Nanobody substitutions at the interface with heat shock protein HspQ

Target, HspQ from Alphaproteobacteria: MQFSETKFYIGQIINHKRFNYRGVIIDVDLSYSGTEEWYLKMAKSKPSKEQPWYYVIVNNSEIETYVAESNINIDRTGLPINHPQIYTYFDDLTSEGYILKNNNLT

Starting nanobody, numbered sequentially along the chain: QVQLQESGGGLVQAGGSLRLSCAASGGTRSIFMTAWFRQAPGKAREFAAGISFNSGYIDYEDSVKGRFTISRDNAKNTMYLQMNSLKPEDTAVYYCAAQRGGYGGGVTGEDDYDYWGKGTQVTVSS

This is the structural model for those sequences.
């Protein structure tokens, strides 16, 4: 294994190290799964493809983004995420982040 | 689509001040960054200052740092550029630009921005 675990989890609120936006993780790839074209255009800091990459919905927007583990930190504010998709994925906000919806109820 | 309209340009004496406005309309919730670019006659259009819609992230080109202040009024969907201590070399057409989110790329290149205003002339005389 080139890596064994992720630093962050689905439902965790994060802060982007460079742009300081807040968001919540909705999914993860254990390594970069996008195209080479996207990487060259969008990942200009060229973070390693051999780390976890996260799908994140961004606070105060309709934006979803794809971000390398090395570019994010844990959010220290604990404030909610304002995004129209928040309750598509999650139930409640707790001190540890958002609780993923229980898909087994259906 | 996102539409951008600049205002506040004009003629000003060196050492003076001017405030530019950029009003955004349309699908602004998809915008990550907005920025001011400027183009002096015969020169390439260059980044001056940028601000994120979603955070407090701000970036300035070195030659304007300390003299220009970018800000945003979220209630009005309007970005401002306060330009103080103006110099003749600040003379240019100033353009408002906006970057769609979901890309996570650069923020200072002309090709990083998807929407552009028509520009407003700023002229600084001696």
């Amino acid at each position: 294994m080139q890596f064994s675990e992720t630093k962050f989890y689905i439902g965790q609120i994060i802060n982007h190290k460079r742009f300081n936006y807040r968001g919540v993780i909705i999914d993860v790839d254990l390594s970069y799964s996008g195209t080479e074209e996207w990487y060259l255009k969008m990942a200009k800091s060229k973070p390693s493809k051999e780390q976890p990459w996260y799908y994140v919905i961004v606070n105060n927007s309709e934006i979803e983004t794809y971000v390398a583990e090395s570019n994010i930190n844990i959010d220290r504010t604990g404030l909610p995420i304002n995004h129209p998709q928040i309750y598509t994925y999650f139930d409640d906000l707790t001190s540890e982040g958002y609780i993923l919806k229980n898909n087994n109820l259906t | 689509q996102v539409q951008l309209q600049e205002s506040g340009g004009g003629l000003v004496q060196a050492g003076g001040s001017l405030r530019l406005s950029c009003a955004a309309s349309g699908g602004t919730r998809s915008i990550f960054m907005t920025a001011w670019f400027r183009q002096a006659p015969g020169k390439a259009r260059e980044f001056a200052a940028g601000i994120s819609f979603n955070s407090g992230y701000i970036d300035y080109e070195d030659s304007v740092k300390g003299r220009f202040t970018i800000s945003r009024d979220n209630a009005k969907n309007t970005m401002y550029l306060q330009m103080n201590s103006l110099k003749p070399e600040d003379t240019a057409v100033y353009y408002c630009a906006a970057q769609r989110g979901g890309y996570g790329g650069g923020v200072t290149g002309e090709d990083d921005y998807d929407y552009w205003g028509k520009g407003t002339q700023v002229t600084v005389s001696s």

All structures and binding outcomes reported here were predicted by computation rather than measured.

1. Changing Gly101 to Tyr and Val107 to Thr, both in the nanobody's CDR3, greatly weakened predicted binding. Gly101 had only grazed target Ile63, while Val107 had packed against target Phe19. The variant had no reliable pose, so the added bulk at 101 could not be separated from the added polarity at 107.

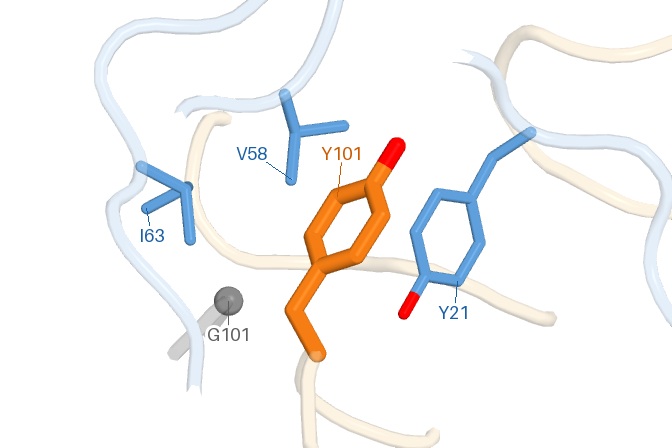
Gly101 to Tyr near target Tyr21, Val58 and Ile63, with the old side chain gray, the new one orange and target residues blue. Throughout, dashed lines are the polar contacts of just the one model drawn; only those that persist from model to model count as bonds in the text.

2. Ser55 to Phe, in CDR2, was predicted to be harmless but brought no gain. Serine had hydrogen-bonded to the backbone of target Phe19 and contacted Asn20 and Tyr21, whereas phenylalanine lay against Tyr21 and Val58. The hydrophobic contact may have offset the lost hydrogen bond. The starting sequence remained the working design.

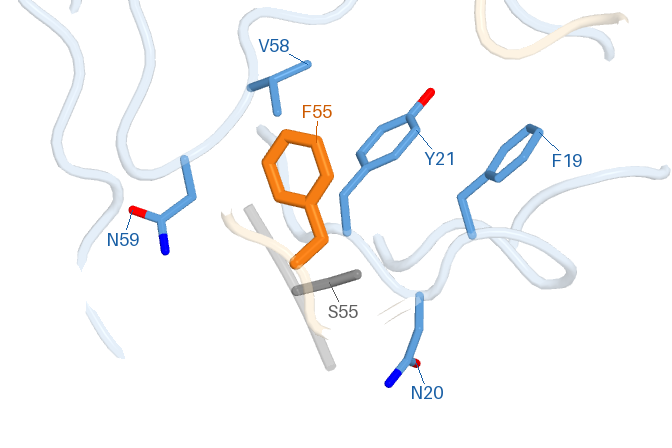
Ser55 to Phe with target Phe19, Asn20, Tyr21 and Val58.

3. Gly101 to Ile was predicted to be very harmful. A glycine that scarcely reached target Ile63 gave way to a branched hydrophobic residue, and no dependable pose emerged. This suggested that the loop could not accommodate isoleucine's shape, even beside a hydrophobic target residue.

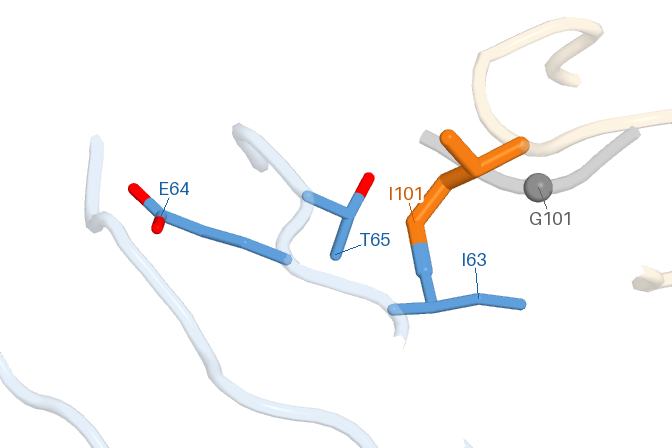
Gly101 to Ile with target Ile63, Glu64 and Thr65.

4. With Phe32 to Leu in CDR1 and Gly101 to Asp, predicted binding was much weaker. Phe32 had rested against the rings of target Phe19 and Tyr21, which leucine might cover less well, and aspartate introduced a charge near target Ile63. The pose was uncertain, and either substitution could have been responsible.

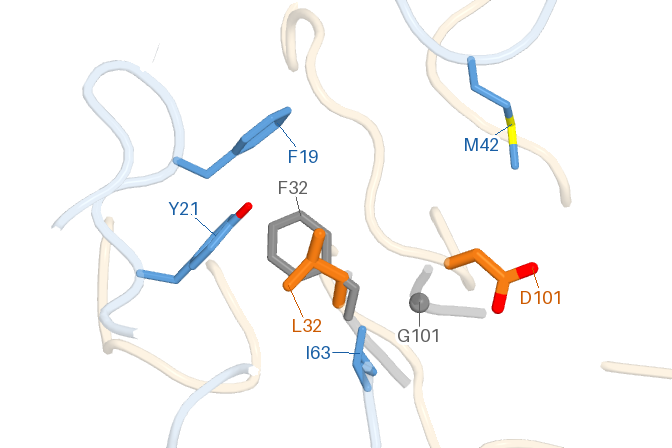
Phe32 to Leu and Gly101 to Asp with target Phe19, Tyr21, Met42 and Ile63.

5. Arg29 to Thr together with Ser30 to Trp, both in CDR1, sharply reduced predicted binding. Arg29 had contacted target Ser61 and Glu62, hydrogen-bonding to both backbones and forming a salt bridge with Glu62; Ser30 had only brushed target Ile63. Threonine could not supply that salt bridge and tryptophan added considerable bulk, but no reliable pose was available to distinguish these effects.

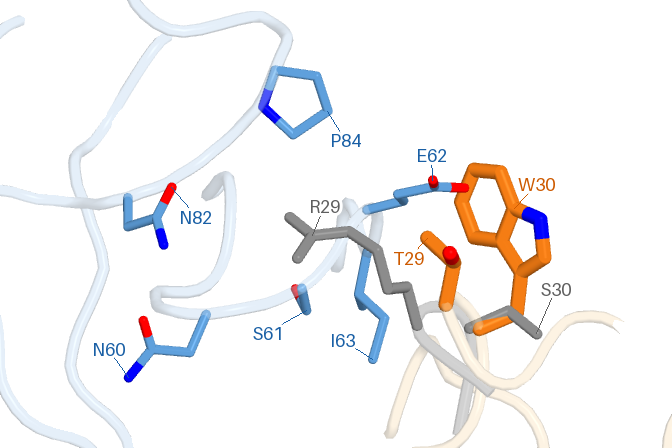
Arg29 to Thr and Ser30 to Trp, overlaid on the earlier pose, near target Ser61, Glu62 and Ile63.

6. Gly105 to Asp, in CDR3, was predicted to be helpful. Glycine had offered only a backbone hydrogen bond to the backbone of target Met42. Aspartate kept it, added one from its own backbone to target Arg18, and contacted Phe19, Ala43, Lys44 and Ser45. Its side chain hydrogen-bonded to the Lys44 and Ser45 backbone and the Ser45 hydroxyl. A short carboxylate appeared well suited to this cluster of donors, and the variant became the working design.

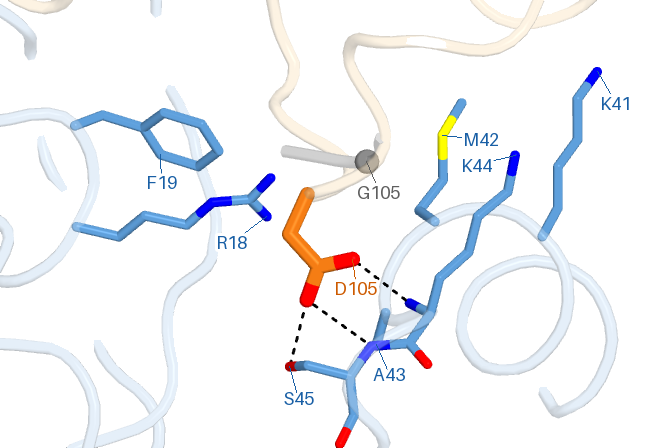
Gly105 to Asp with target Arg18, Phe19, Met42, Lys44 and Ser45.

7. Predicted binding fell steeply with Tyr103 to Glu and Asp105 to Leu. Tyr103, also in CDR3, had only skimmed target Trp38, Met42 and Thr65. No trustworthy pose was found. Leucine could not reproduce aspartate's side-chain hydrogen bonds to target Lys44 and Ser45, a plausible cause, although the new charge at 103 may have contributed.

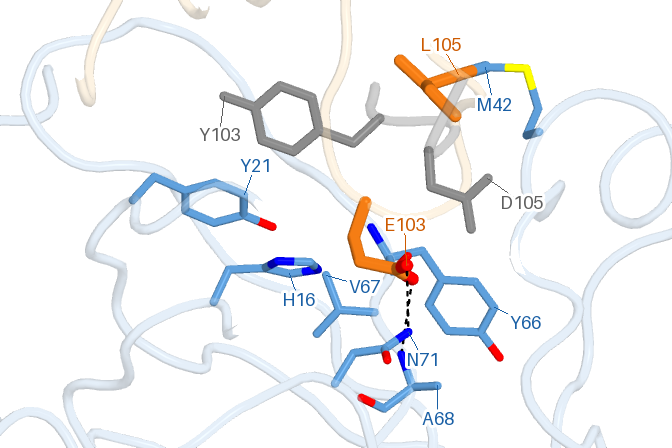
Tyr103 to Glu and Asp105 to Leu with target Tyr21, Met42, Tyr66 and Asn71.

8. Arg29 to Tyr, combined with Gly102 to Phe in CDR3, left predicted binding about the same. Tyr29 kept arginine's packing and backbone hydrogen bond with target Glu62 but lost the Ser61 contact. Phe102 packed against target Trp38, which glycine had hardly reached. Arginine therefore seemed replaceable, at least in this pairing, but neither substitution was carried forward.

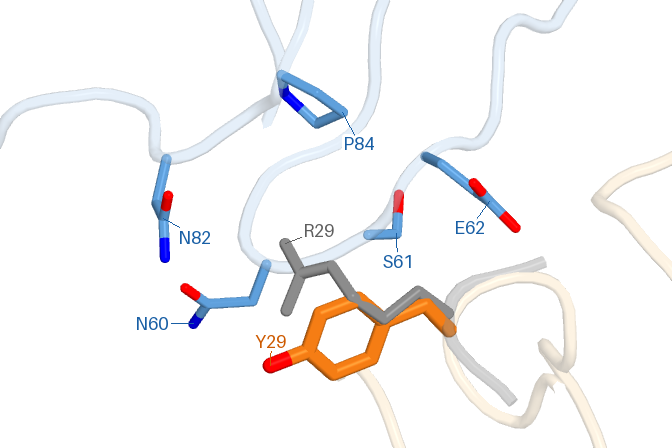
Arg29 to Tyr with target Asn60, Ser61 and Glu62.

9. The pairing of Arg29 to Leu and Gly102 to Met was predicted to be strongly harmful. Leu29 held no stable contact, giving up target Ser61 and Glu62. Met102 gained packing on target Phe19 and a hydrogen bond from its backbone to Thr65, but nanobody Phe32 lost both Phe19 and Tyr21. The new contacts apparently did not compensate for the displaced CDR1.

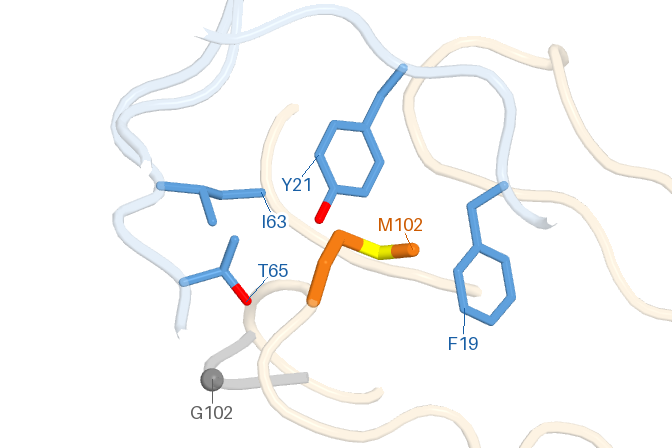
Gly102 to Met, with the old binder overlaid on the new pose, near target Phe19, Tyr21, Ile63 and Thr65.

10. Substituting Phe32 to Thr and, in CDR2, Asn54 to Ile gave far weaker predicted binding. Threonine removed the ring that had met target Phe19 and Tyr21. Asn54 had contacted target Asn60 and hydrogen-bonded to the Asn59 backbone, a bond that isoleucine's side chain could not make. Without a dependable pose, neither loss could be singled out.

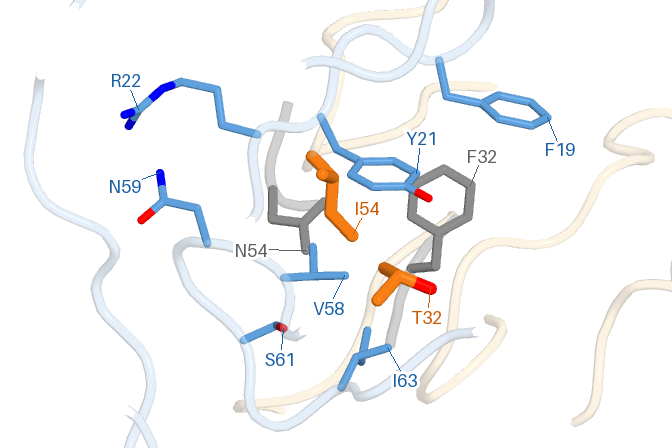
Phe32 to Thr and Asn54 to Ile, overlaid on the earlier pose, near target Phe19, Tyr21, Val58 and Asn59.

11. Ser55 to Gly with Gly101 to Asn strengthened predicted binding. Gly55 gave up serine's contacts with target Phe19 and Tyr21, and Asn101, like glycine, only grazed target Ile63. The gains lay elsewhere: nanobody Phe53 now packed against target Tyr21 and Val58, and Phe32 reached Ile63. Glycine may have let CDR2 settle differently, although neither substitution was tested alone. Both entered the working design.

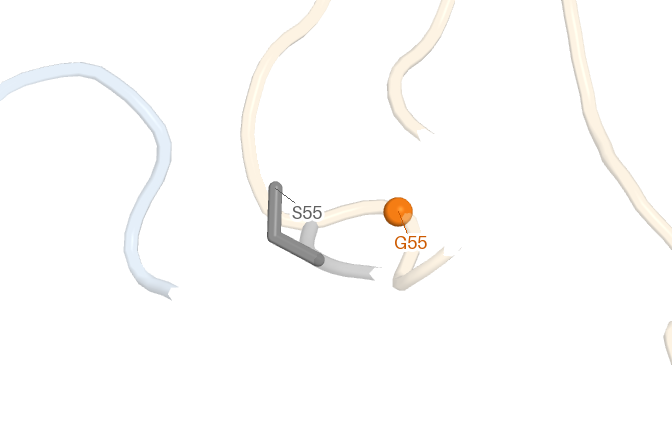
Ser55 to Gly, with the old binder overlaid on the new pose and no target residue close enough to be drawn.

12. Phe53 to Ala and Gly56 to Val, both in CDR2, were together predicted to be very harmful. Alanine lost the ring's packing against target Tyr21 and Val58. Val56 contacted target Asn20 but lacked the hydrogen bond that glycine's backbone had made to it. Uncovering the hydrophobic patch was a likely cost, though valine may have shared responsibility.

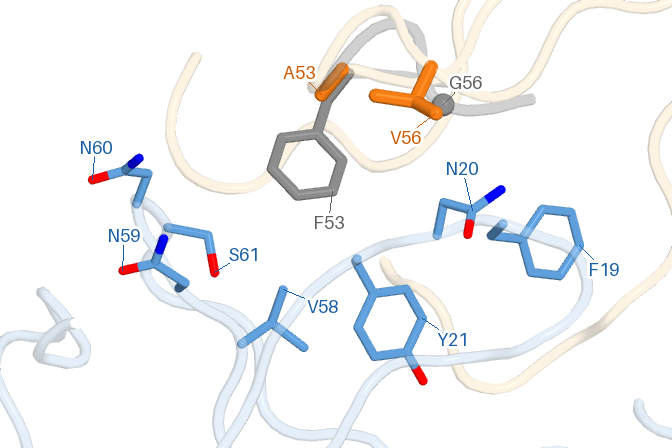
Phe53 to Ala and Gly56 to Val with target Asn20, Tyr21 and Val58.

13. Predicted binding was much weaker after Asn54 to Lys and Asp105 to Glu. In the working design, Asn54 had hydrogen-bonded to the backbone of target Asn20, and Asp105 to target Arg18, Met42, Lys44 and Ser45. Both replacements were longer and may have fitted these polar sites poorly, but the pose was too uncertain to tell.

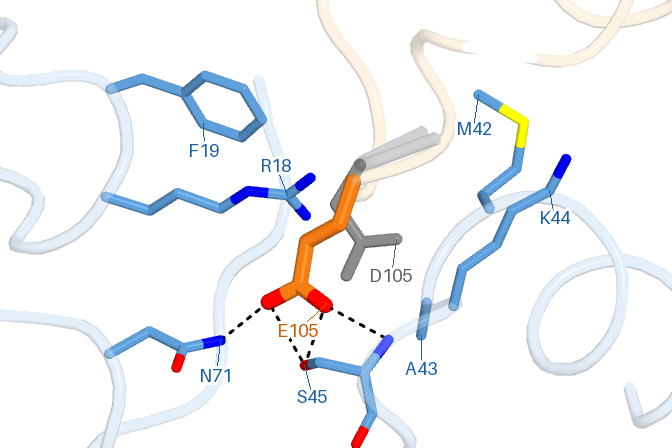
Asp105 to Glu with target Arg18, Met42, Lys44 and Ser45.

14. Ser30 to Arg alongside Asp105 to Glu weakened predicted binding. Arg30 packed against target Glu62 and hydrogen-bonded to its backbone, where serine had made little contact. Glu105 retained aspartate's hydrogen bonds and added one to target Asn71, but no longer packed against Phe19 or Ser45. Nanobody Asp111 also lost its salt bridge to target Lys44. The longer acid may have shifted CDR3, although Arg30 could not be excluded as the cause.

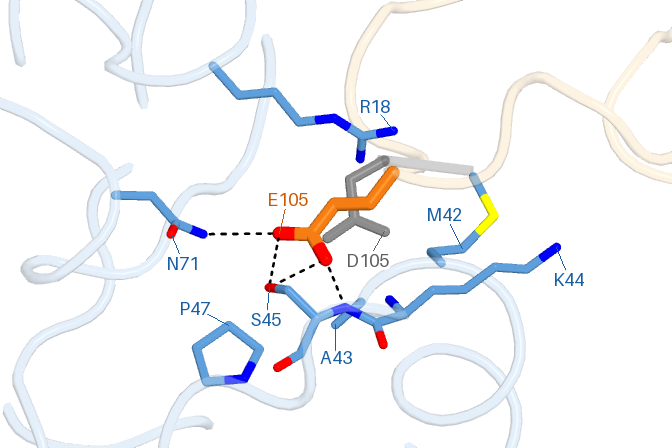
Asp105 to Glu with target Arg18, Lys44, Ser45 and Asn71.

15. Gly56 to Lys, made with the reversion Asn101 to Gly, was predicted to be helpful. Lys56 packed against target Asn20 in place of glycine's backbone hydrogen bond, position 101 still scarcely met target Ile63, and nanobody Asp105 lost its packing on target Lys44. These small changes did not explain the gain or show which substitution produced it. Both were kept in the working design.

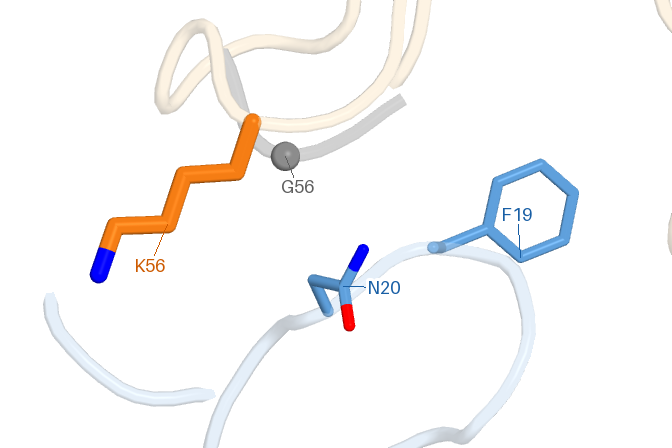
Gly56 to Lys with target Phe19 and Asn20.

16. A large drop in predicted binding followed Phe53 to Met and, in CDR3, Gly106 to Asp. Phe53 had covered target Tyr21 and Val58, while Gly106 had lightly touched target Met42 and Lys44. No reliable pose was obtained. Flexible methionine may have been a poor replacement for the ring, or a second acid beside nanobody Asp105 may have disturbed the loop.

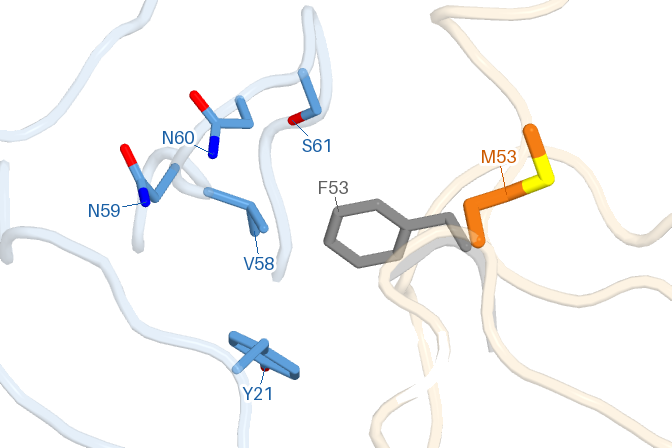
Phe53 to Met with target Tyr21, Val58 and Asn60.

17. Arg29 to Leu with Gly101 to Arg was predicted to be severely harmful. Arg29 had contacted target Ser61 and formed a backbone hydrogen bond and a salt bridge with Glu62. Leucine removed that charge, while Arg101 placed a long charged side chain where glycine had grazed target Ile63. The pose was unreliable, leaving either cause possible.

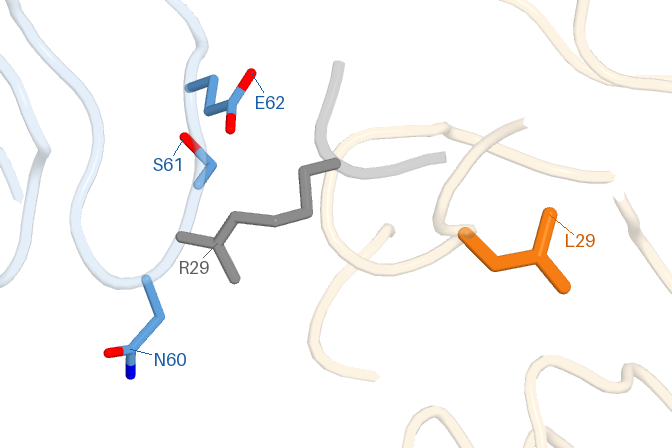
Arg29 to Leu, overlaid on the earlier pose, near target Asn60, Ser61 and Glu62.

Design 15 was the best overall, with a confidently modelled interface and far stronger predicted binding than the start. It carried Ser55 to Gly, Gly56 to Lys and Gly105 to Asp.

Final nanobody: QVQLQESGGGLVQAGGSLRLSCAASGGTRSIFMTAWFRQAPGKAREFAAGISFNGKYIDYEDSVKGRFTISRDNAKNTMYLQMNSLKPEDTAVYYCAAQRGGYGDGVTGEDDYDYWGKGTQVTVSS

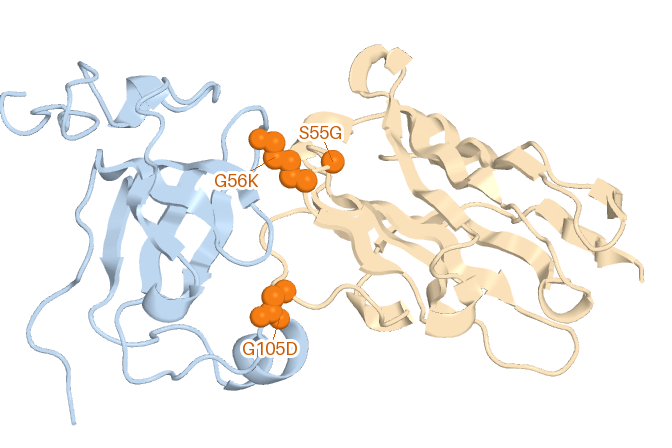
The final complex, with the target pale blue, the binder pale orange and side chains that differ from the start shown as orange spheres.

The predictions favored hydrophobic cover for target Phe19, Tyr21, Val58 and Ile63, supplied by aromatic rings at nanobody positions 32 and 53 and supported by Tyr57 and Val107. They also favored a short acid at 105, hydrogen-bonded to the target segment from Met42 to Ser45, the only gain traced to a single substitution. Around this core, nanobody Asp111 and Asp112 paired with target Lys44, Arg29 with target Glu62, and Asn54 and Lys56 met target Asn20. Glycine at 55 accompanied better packing by Phe53.

The predictions disfavored isoleucine at 101, where only glycine and asparagine appeared in designs that improved. On the less certain evidence of paired substitutions, they also argued against bulky or charged residues at 101, leucine or glutamate at 105, leucine or threonine at 29, replacing Asn54, and removing the ring at 32 or 53.